# Shaping a minibinder against an archaeal DUF2203 protein

Our target is an archaeal protein of the DUF2203 family, possibly just one domain of it. The site is a mostly helical surface where nonpolar and charged side chains mingle, with some strand and loop alongside.

Target sequence: MSSEEGRILSTSFGSSNQGENHLFTPQEATRMLPDVREKMKALIEKKKLLDAQKDEVERYNLIGLRTDGSIEKAKRLDFLAEDMMKTIRELEDLGLTVRDIDFGLVDFPAERYGEKVFLCWRYGEEEVGYWHRPEEGFGGRRALKNQLVSPYLVS

We begin with this 87-residue minibinder: MDEVDRRVERVAEALRREYGVEFSEEIKEELREAFRGARGEISPSEARAIALVYYLDNWGRTPGGSRRFRRRWRRSRARARRRRRRR

This is the structural model for those sequences.
Amino acid sequence: MSSEEGRILSTSFGSSNQGENHLFTPQEATRMLPDVREKMKALIEKKKLLDAQKDEVERYNLIGLRTDGSIEKAKRLDFLAEDMMKTIRELEDLGLTVRDIDFGLVDFPAERYGEKVFLCWRYGEEEVGYWHRPEEGFGGRRALKNQLVSPYLVS
Amino acid sequence: MDEVDRRVERVAEALRREYGVEFSEEIKEELREAFRGARGEISPSEARAIALVYYLDNWGRTPGGSRRFRRRWRRSRARARRRRRRR
Repeated sequence: MSSEEGRILSTSFGSSNQGENHLFTPQEATRMLPDVREKMKALIEKKKLLDAQKDEVERYNLIGLRTDGSIEKAKRLDFLAEDMMKTIRELEDLGLTVRDIDFGLVDFPAERYGEKVFLCWRYGEEEVGYWHRPEEGFGGRRALKNQLVSPYLVS
Repeated sequence: MDEVDRRVERVAEALRREYGVEFSEEIKEELREAFRGARGEISPSEARAIALVYYLDNWGRTPGGSRRFRRRWRRSRARARRRRRRR
């Protein structure tokens, strides 16, 4: 019974800056975690700063009130947002998908028994130890070790 | 058509070229509202910063579970704010 994972057609391409076609093994994904973790930590922290300043900038723009202090905050906000976008692009160039910045959720494209799946990692986890089908997401993820896959089914 | 609409379309186009991002009509409408409320001139860098903030705030709008967790979190915050204002 084949999976109808046509929704995974996101592997089709291709804006620039997406490293689409690479499929990860769990070991490869876990080896990347030092770099991925560092980048996700930066994103999460910067997103918190962004959220904290968003209401102030929106309020000034909505009422038309501009002060030296509000202008400086807007410049810092622009630099912060731009830096976050560059970090996201770096992660996507590695072939990853950043699913949720606040939650720290990252998916690694992978293949399991000939079907496309995602290896699933959340910031704070020691290794990449879960997978899910594209339509299942974090809430439906399964532990790689809980599969108890027979050695003759997994090479 | 009007200046706000053109400003939203220009910044969305610039960010599409620079980062490959696509702005939904929902996000564009939020930007129109924000730009309409601003007095006088919004510099190009300010427009860009505001647009990026709106885009990043809506990160995770793909099919899957992450959107579900964000909605639950936002509802929890809204309830907390209401309880803090109650007597």

Every structure and effect you will see comes from prediction, with nothing measured. Each step edits the baseline, meaning the best design so far, and is compared with it.

## 1. L56V

Binder Leu56, in helix 3, nestles among the target's Leu50, Ala81, Met84 and Met85. With valine there, the design is expected to be a weaker binder, and we keep leucine. The variant cannot be placed reliably, so its contacts are unknown. Plausibly, the shorter, branched valine underfills this nonpolar patch.

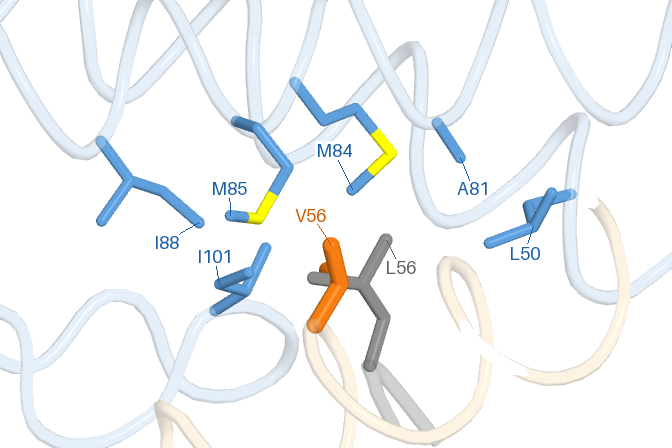
L56V near target Leu50, Ala81, Met84 and Met85, with the old side chain gray, the new one orange and target residues blue. The close-ups each come from a single predicted structure, whose polar contacts are dashed; the text follows the consensus of the predictions, so the two can differ.

## 2. G65R

Gly65, in a binder loop, only grazes target Gly137 and Phe138. The arginine version ranks about the same and is set aside. The binder repositions and Arg65 forms a salt bridge with target Glu92, so an added charge pair need not bring a gain.

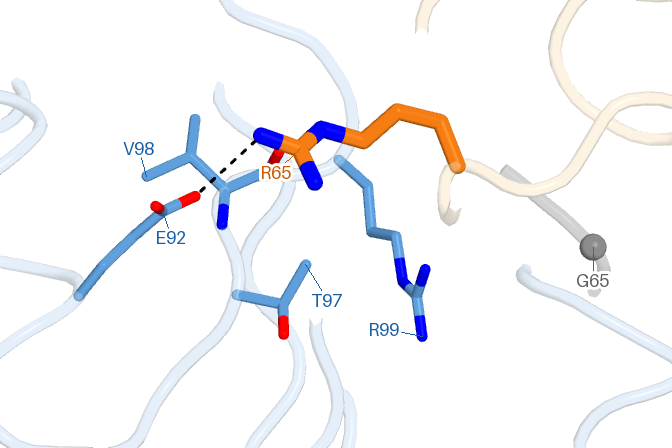
G65R near target Glu92, Thr97, Val98 and Arg99, with the old binder overlaid on the new pose.

## 3. R48M

In helix 3, binder Arg48 makes salt bridges to target Asp78 and Glu82. Methionine ranks worse, so arginine stays. No dependable binding arrangement emerges; the likely trouble is that a neutral side chain cannot pair with those carboxylates.

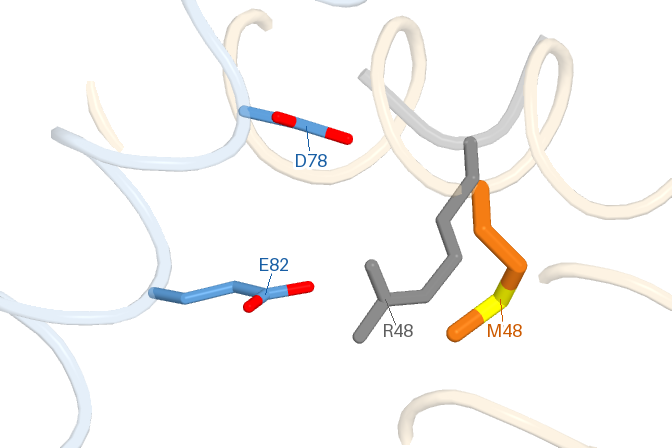
R48M beside target Asp78 and Glu82.

## 4. S43P + E46L + D57S

The binder's loop residue Ser43 has no lasting contact. In helix 3, Glu46 pairs with target Arg66, while Asp57 pairs with target Lys54 but sits near the like-charged Asp51. This combination is expected to be a far stronger binder and becomes the baseline.

In an altered pose, Pro43 brushes target Arg66, and Leu46 rests against Leu65 and Ala74. Ser57 hydrogen-bonds to Asp51, makes a backbone hydrogen bond with Lys47 and still touches Lys54. Binder Glu18 loses its backbone hydrogen bond with target Arg89. Trading repulsion for a hydrogen bond is an appealing explanation, but we cannot credit any one edit.

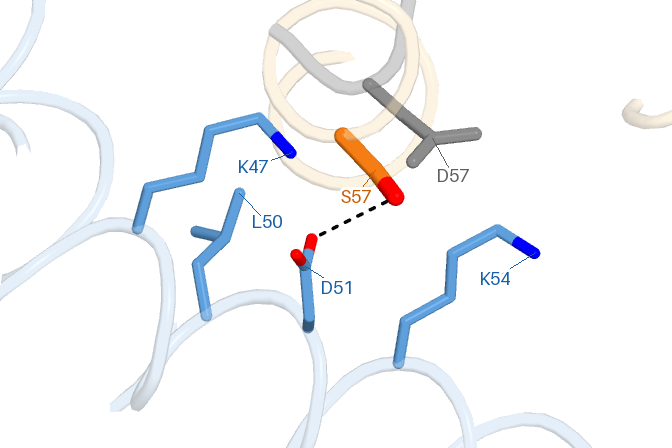
D57S among target Lys47, Leu50, Asp51 and Lys54.

## 5. R85H

Arg85, in the binder's tail, makes no persistent contact with the target. Histidine leaves the ranking essentially unchanged, and we do not keep it. The pose moves, but His85 finds no partner either.

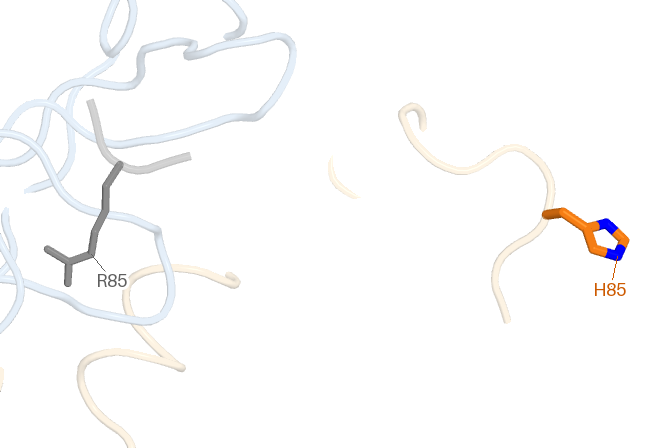
R85H, with the old binder overlaid on the new pose and no target residue close enough to draw.

## 6. L46A + R84N + R86V

Binder Leu46 lies against target Leu65 and Ala74, while Arg84 and Arg86 are unengaged in the tail. The result ranks level with the baseline, which stands. The binder settles differently, and none of the new residues holds a contact. This suggests that leucine's packing is dispensable, although the tail edits could mask a cost.

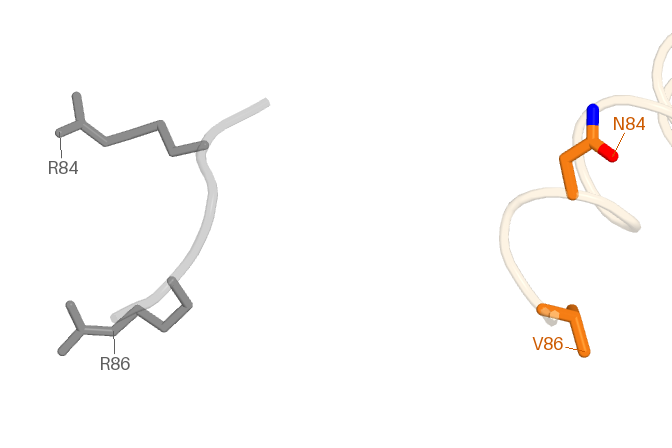
R84N + R86V, with the old binder overlaid on the new pose and no target residue within drawing range.

## 7. R85Q

We return to the binder's unpartnered Arg85, now with glutamine. The ranking hardly moves, so the baseline holds. Gln85 stays free of the target in a changed pose; together with histidine, it suggests the charge here matters little.

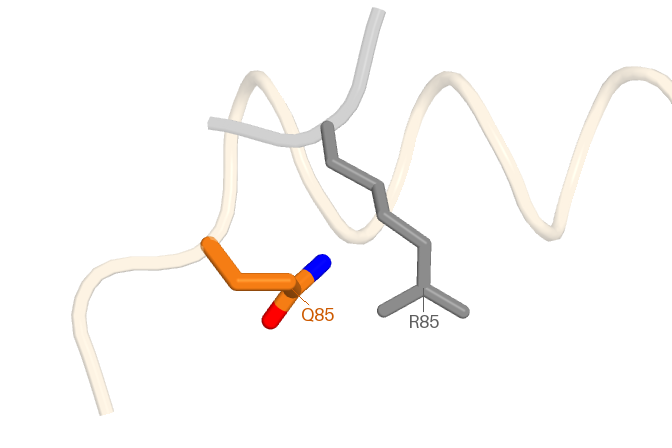
R85Q, with the old binder superimposed on the new pose and no target residue nearby.

## 8. R83A

Binder Arg83 is another tail residue without a regular partner. Alanine is expected to bind about equally well and is not adopted. It makes no stable contact either. A rearrangement brings binder Arg61 near the like-charged target Lys47, with no evident net penalty.

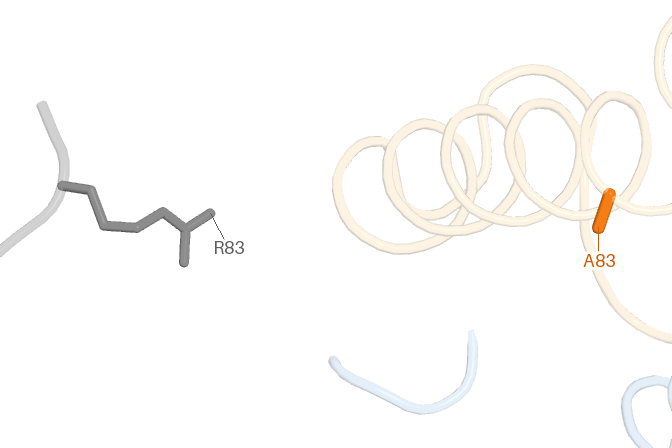
R83A, with the old binder superimposed on the new pose and no target residue in range.

## 9. Y19F + A49T + F69W

Binder Tyr19, in helix 1, leans on target Met85 and has a backbone hydrogen bond with Arg89. Ala49 in helix 3 touches target Asp78, and Phe69 in helix 4 skims Glu92. Together the edits rank better, and we carry all three forward.

As the binder readjusts, Phe19 meets target Glu82 and Met85, Thr49 adds a hydrogen bond to Asp78, and Trp69 has no consistent contact. Binder Arg39 gains a backbone-to-backbone hydrogen bond with target Leu62 and touches Ile63, while binder Leu46 reaches target Asn61. Threonine's hydroxyl suits a carboxylate neighbor, but its share of the gain is unknown.

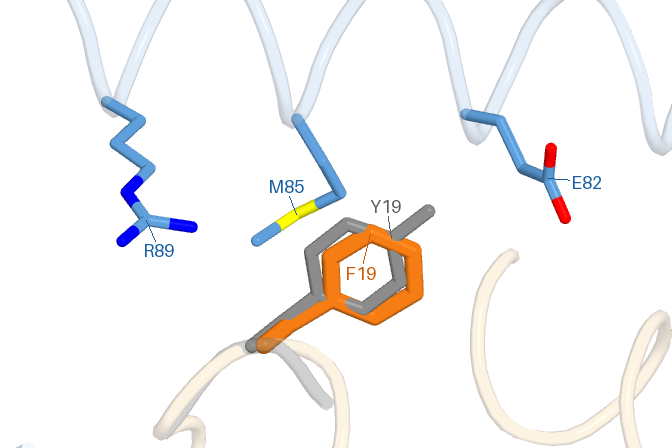
Y19F beside target Glu82, Met85 and Arg89.

## 10. R72H

Arg72, in binder helix 4, has no sustained target contact. With histidine the design ranks much as before, so we retain arginine. His72 is equally unengaged. Elsewhere, binder Val21, Arg39 and Leu46 lose contacts with target Met85, Leu62 and Asn61, respectively, at no apparent cost.

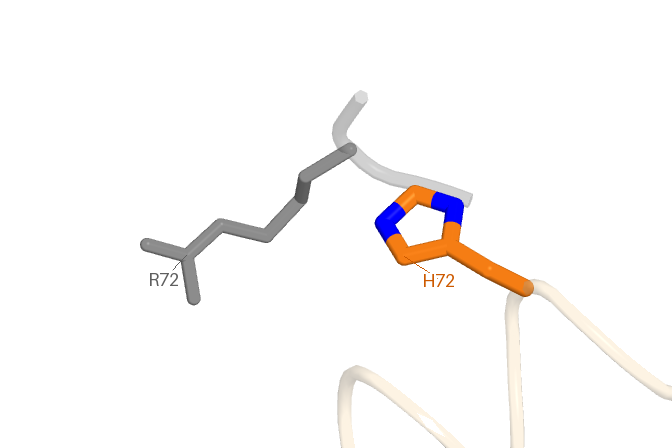
R72H, with the old binder laid over the new pose and no target residue near enough to show.

## 11. T49N + W59M + R72H

Binder Thr49 hydrogen-bonds to target Asp78, and Arg72 has no partner. Trp59, in helix 3, lies against target Ile88, Val98, Asp100 and Ile101 and hydrogen-bonds to the Val98 backbone. We expect a weaker binder from this trio, and the baseline stays.

Asn49 preserves the Asp78 bond, and His72 remains free. Met59 keeps the nonpolar neighbors but loses Asp100 and the hydrogen bond. In the displaced pose, binder Phe19 leaves target Glu82, and binder Arg48 loses its bridge to Asp78. Since R72H alone is neutral, suspicion falls on the other edits, particularly the loss of tryptophan's ring and NH donor, though neither is tested alone.

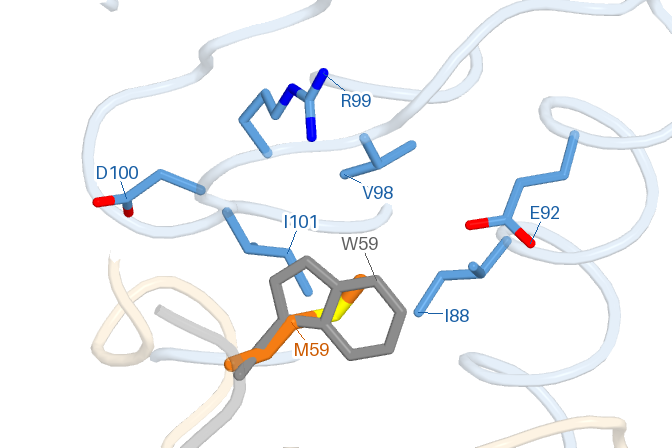
W59M near target Ile88, Val98, Asp100 and Ile101.

## 12. R48M

We revisit binder Arg48, which bridges target Asp78 and Glu82 in the current baseline too. Once again methionine ranks worse and is dropped. Met48 holds no contact, the binder moves, and its Phe19, Val21 and Arg39 lose interactions as well. Both tests suggest that this charge helps anchor the binder.

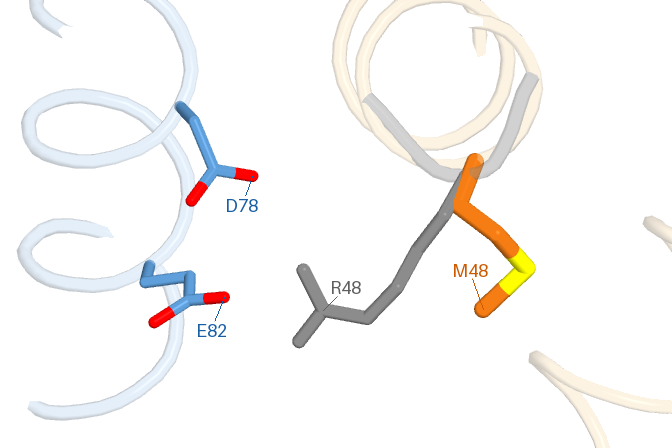
R48M near target Asp78 and Glu82.

## 13. V53A

Binder Val53, in helix 3, sits against target Leu50, Lys54 and Leu77. The alanine variant is expected to be a stronger binder, making it our new baseline. Ala53 keeps the same neighbors, and binder Trp73 gains contact with target Phe103. Perhaps the smaller side chain fits more comfortably, or alanine stabilizes the helix; the contacts do not settle it.

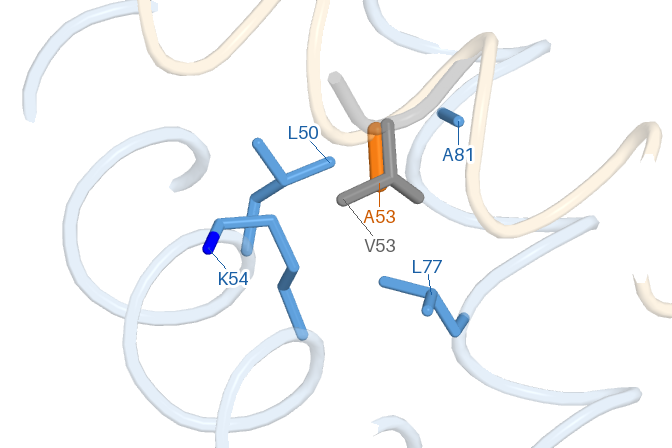
V53A among target Leu50, Lys54, Leu77 and Ala81.

## 14. R72G

Here glycine replaces the binder's unengaged Arg72. The ranking is about even, and the edit is left behind. Gly72 also lacks a partner. With the pose adjusted, binder Ala38 and Ile42 meet target Leu62, while Ala38 and Ile50 leave target Asn61 and Val21 leaves target Met85. These exchanges may roughly cancel.

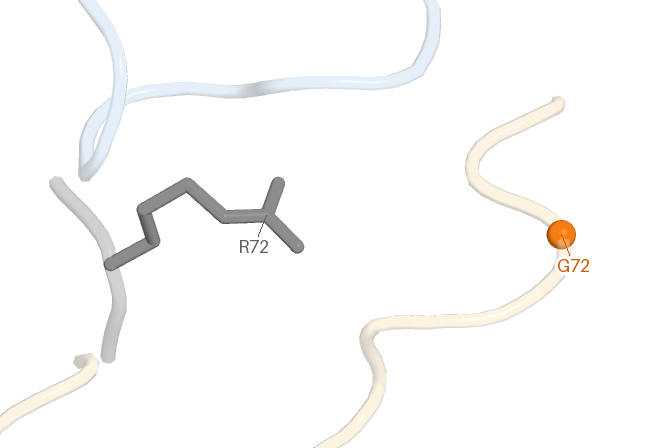
R72G, with the old binder laid over the new pose and no target residue close by.

## 15. A34K

Ala34, in binder helix 2, makes only glancing contact with target Glu58, Asn61 and Leu62. Lysine ranks better, and we keep it. Lys34 lies along Glu58 and forms a salt bridge with it, the likely source of the gain. The binder also reseats: its Ile50 gains target Val57, its Tyr54 loses its hydrogen bond and packing with Glu58, and its Trp69 parts from target Phe103.

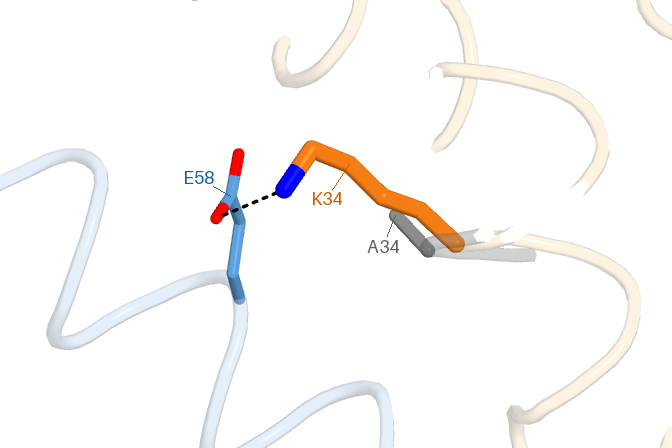
A34K beside target Glu58.

## What this target wants

The best design overall carries Y19F + A34K + S43P + E46L + A49T + V53A + D57S + F69W. It is expected to be a far stronger binder than the start, and its interface is predicted with confidence.

Final sequence: MDEVDRRVERVAEALRREFGVEFSEEIKEELREKFRGARGEIPPSLARTIALAYYLSNWGRTPGGSRRWRRRWRRSRARARRRRRRR

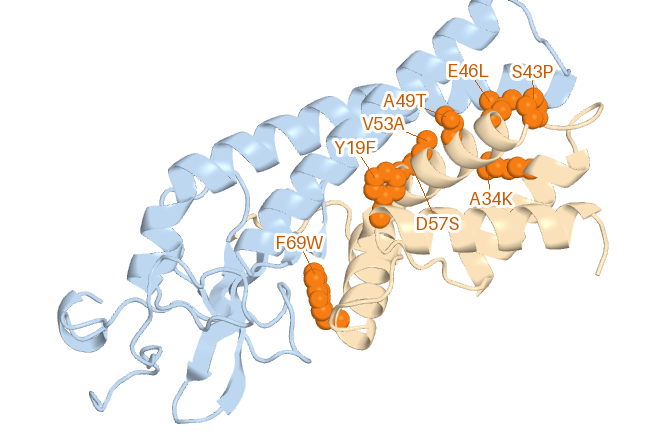
The final complex, with the target pale blue, the binder pale orange and side chains that differ from the start as orange spheres.

The predictions favor an interface built around binder helix 3. Single edits support leucine at 56 for the target's Leu50 and Met84 patch, a small alanine at 53, and arginine at 48 facing target Asp78 and Glu82. From helix 2, they support lysine at 34 opposite target Glu58.

Combined edits give less certain support to tryptophan at 59 against target Val98, serine at 57 beside target Asp51, threonine at 49 beside target Asp78, and phenylalanine at 19 over target Met85.

The predictions argue against shortening Leu56 or removing the charge of Arg48, and more tentatively against replacing Trp59 or putting an acid near target Asp51. The edits tried at binder positions 65 and 72 and in the tail offer no predicted advantage.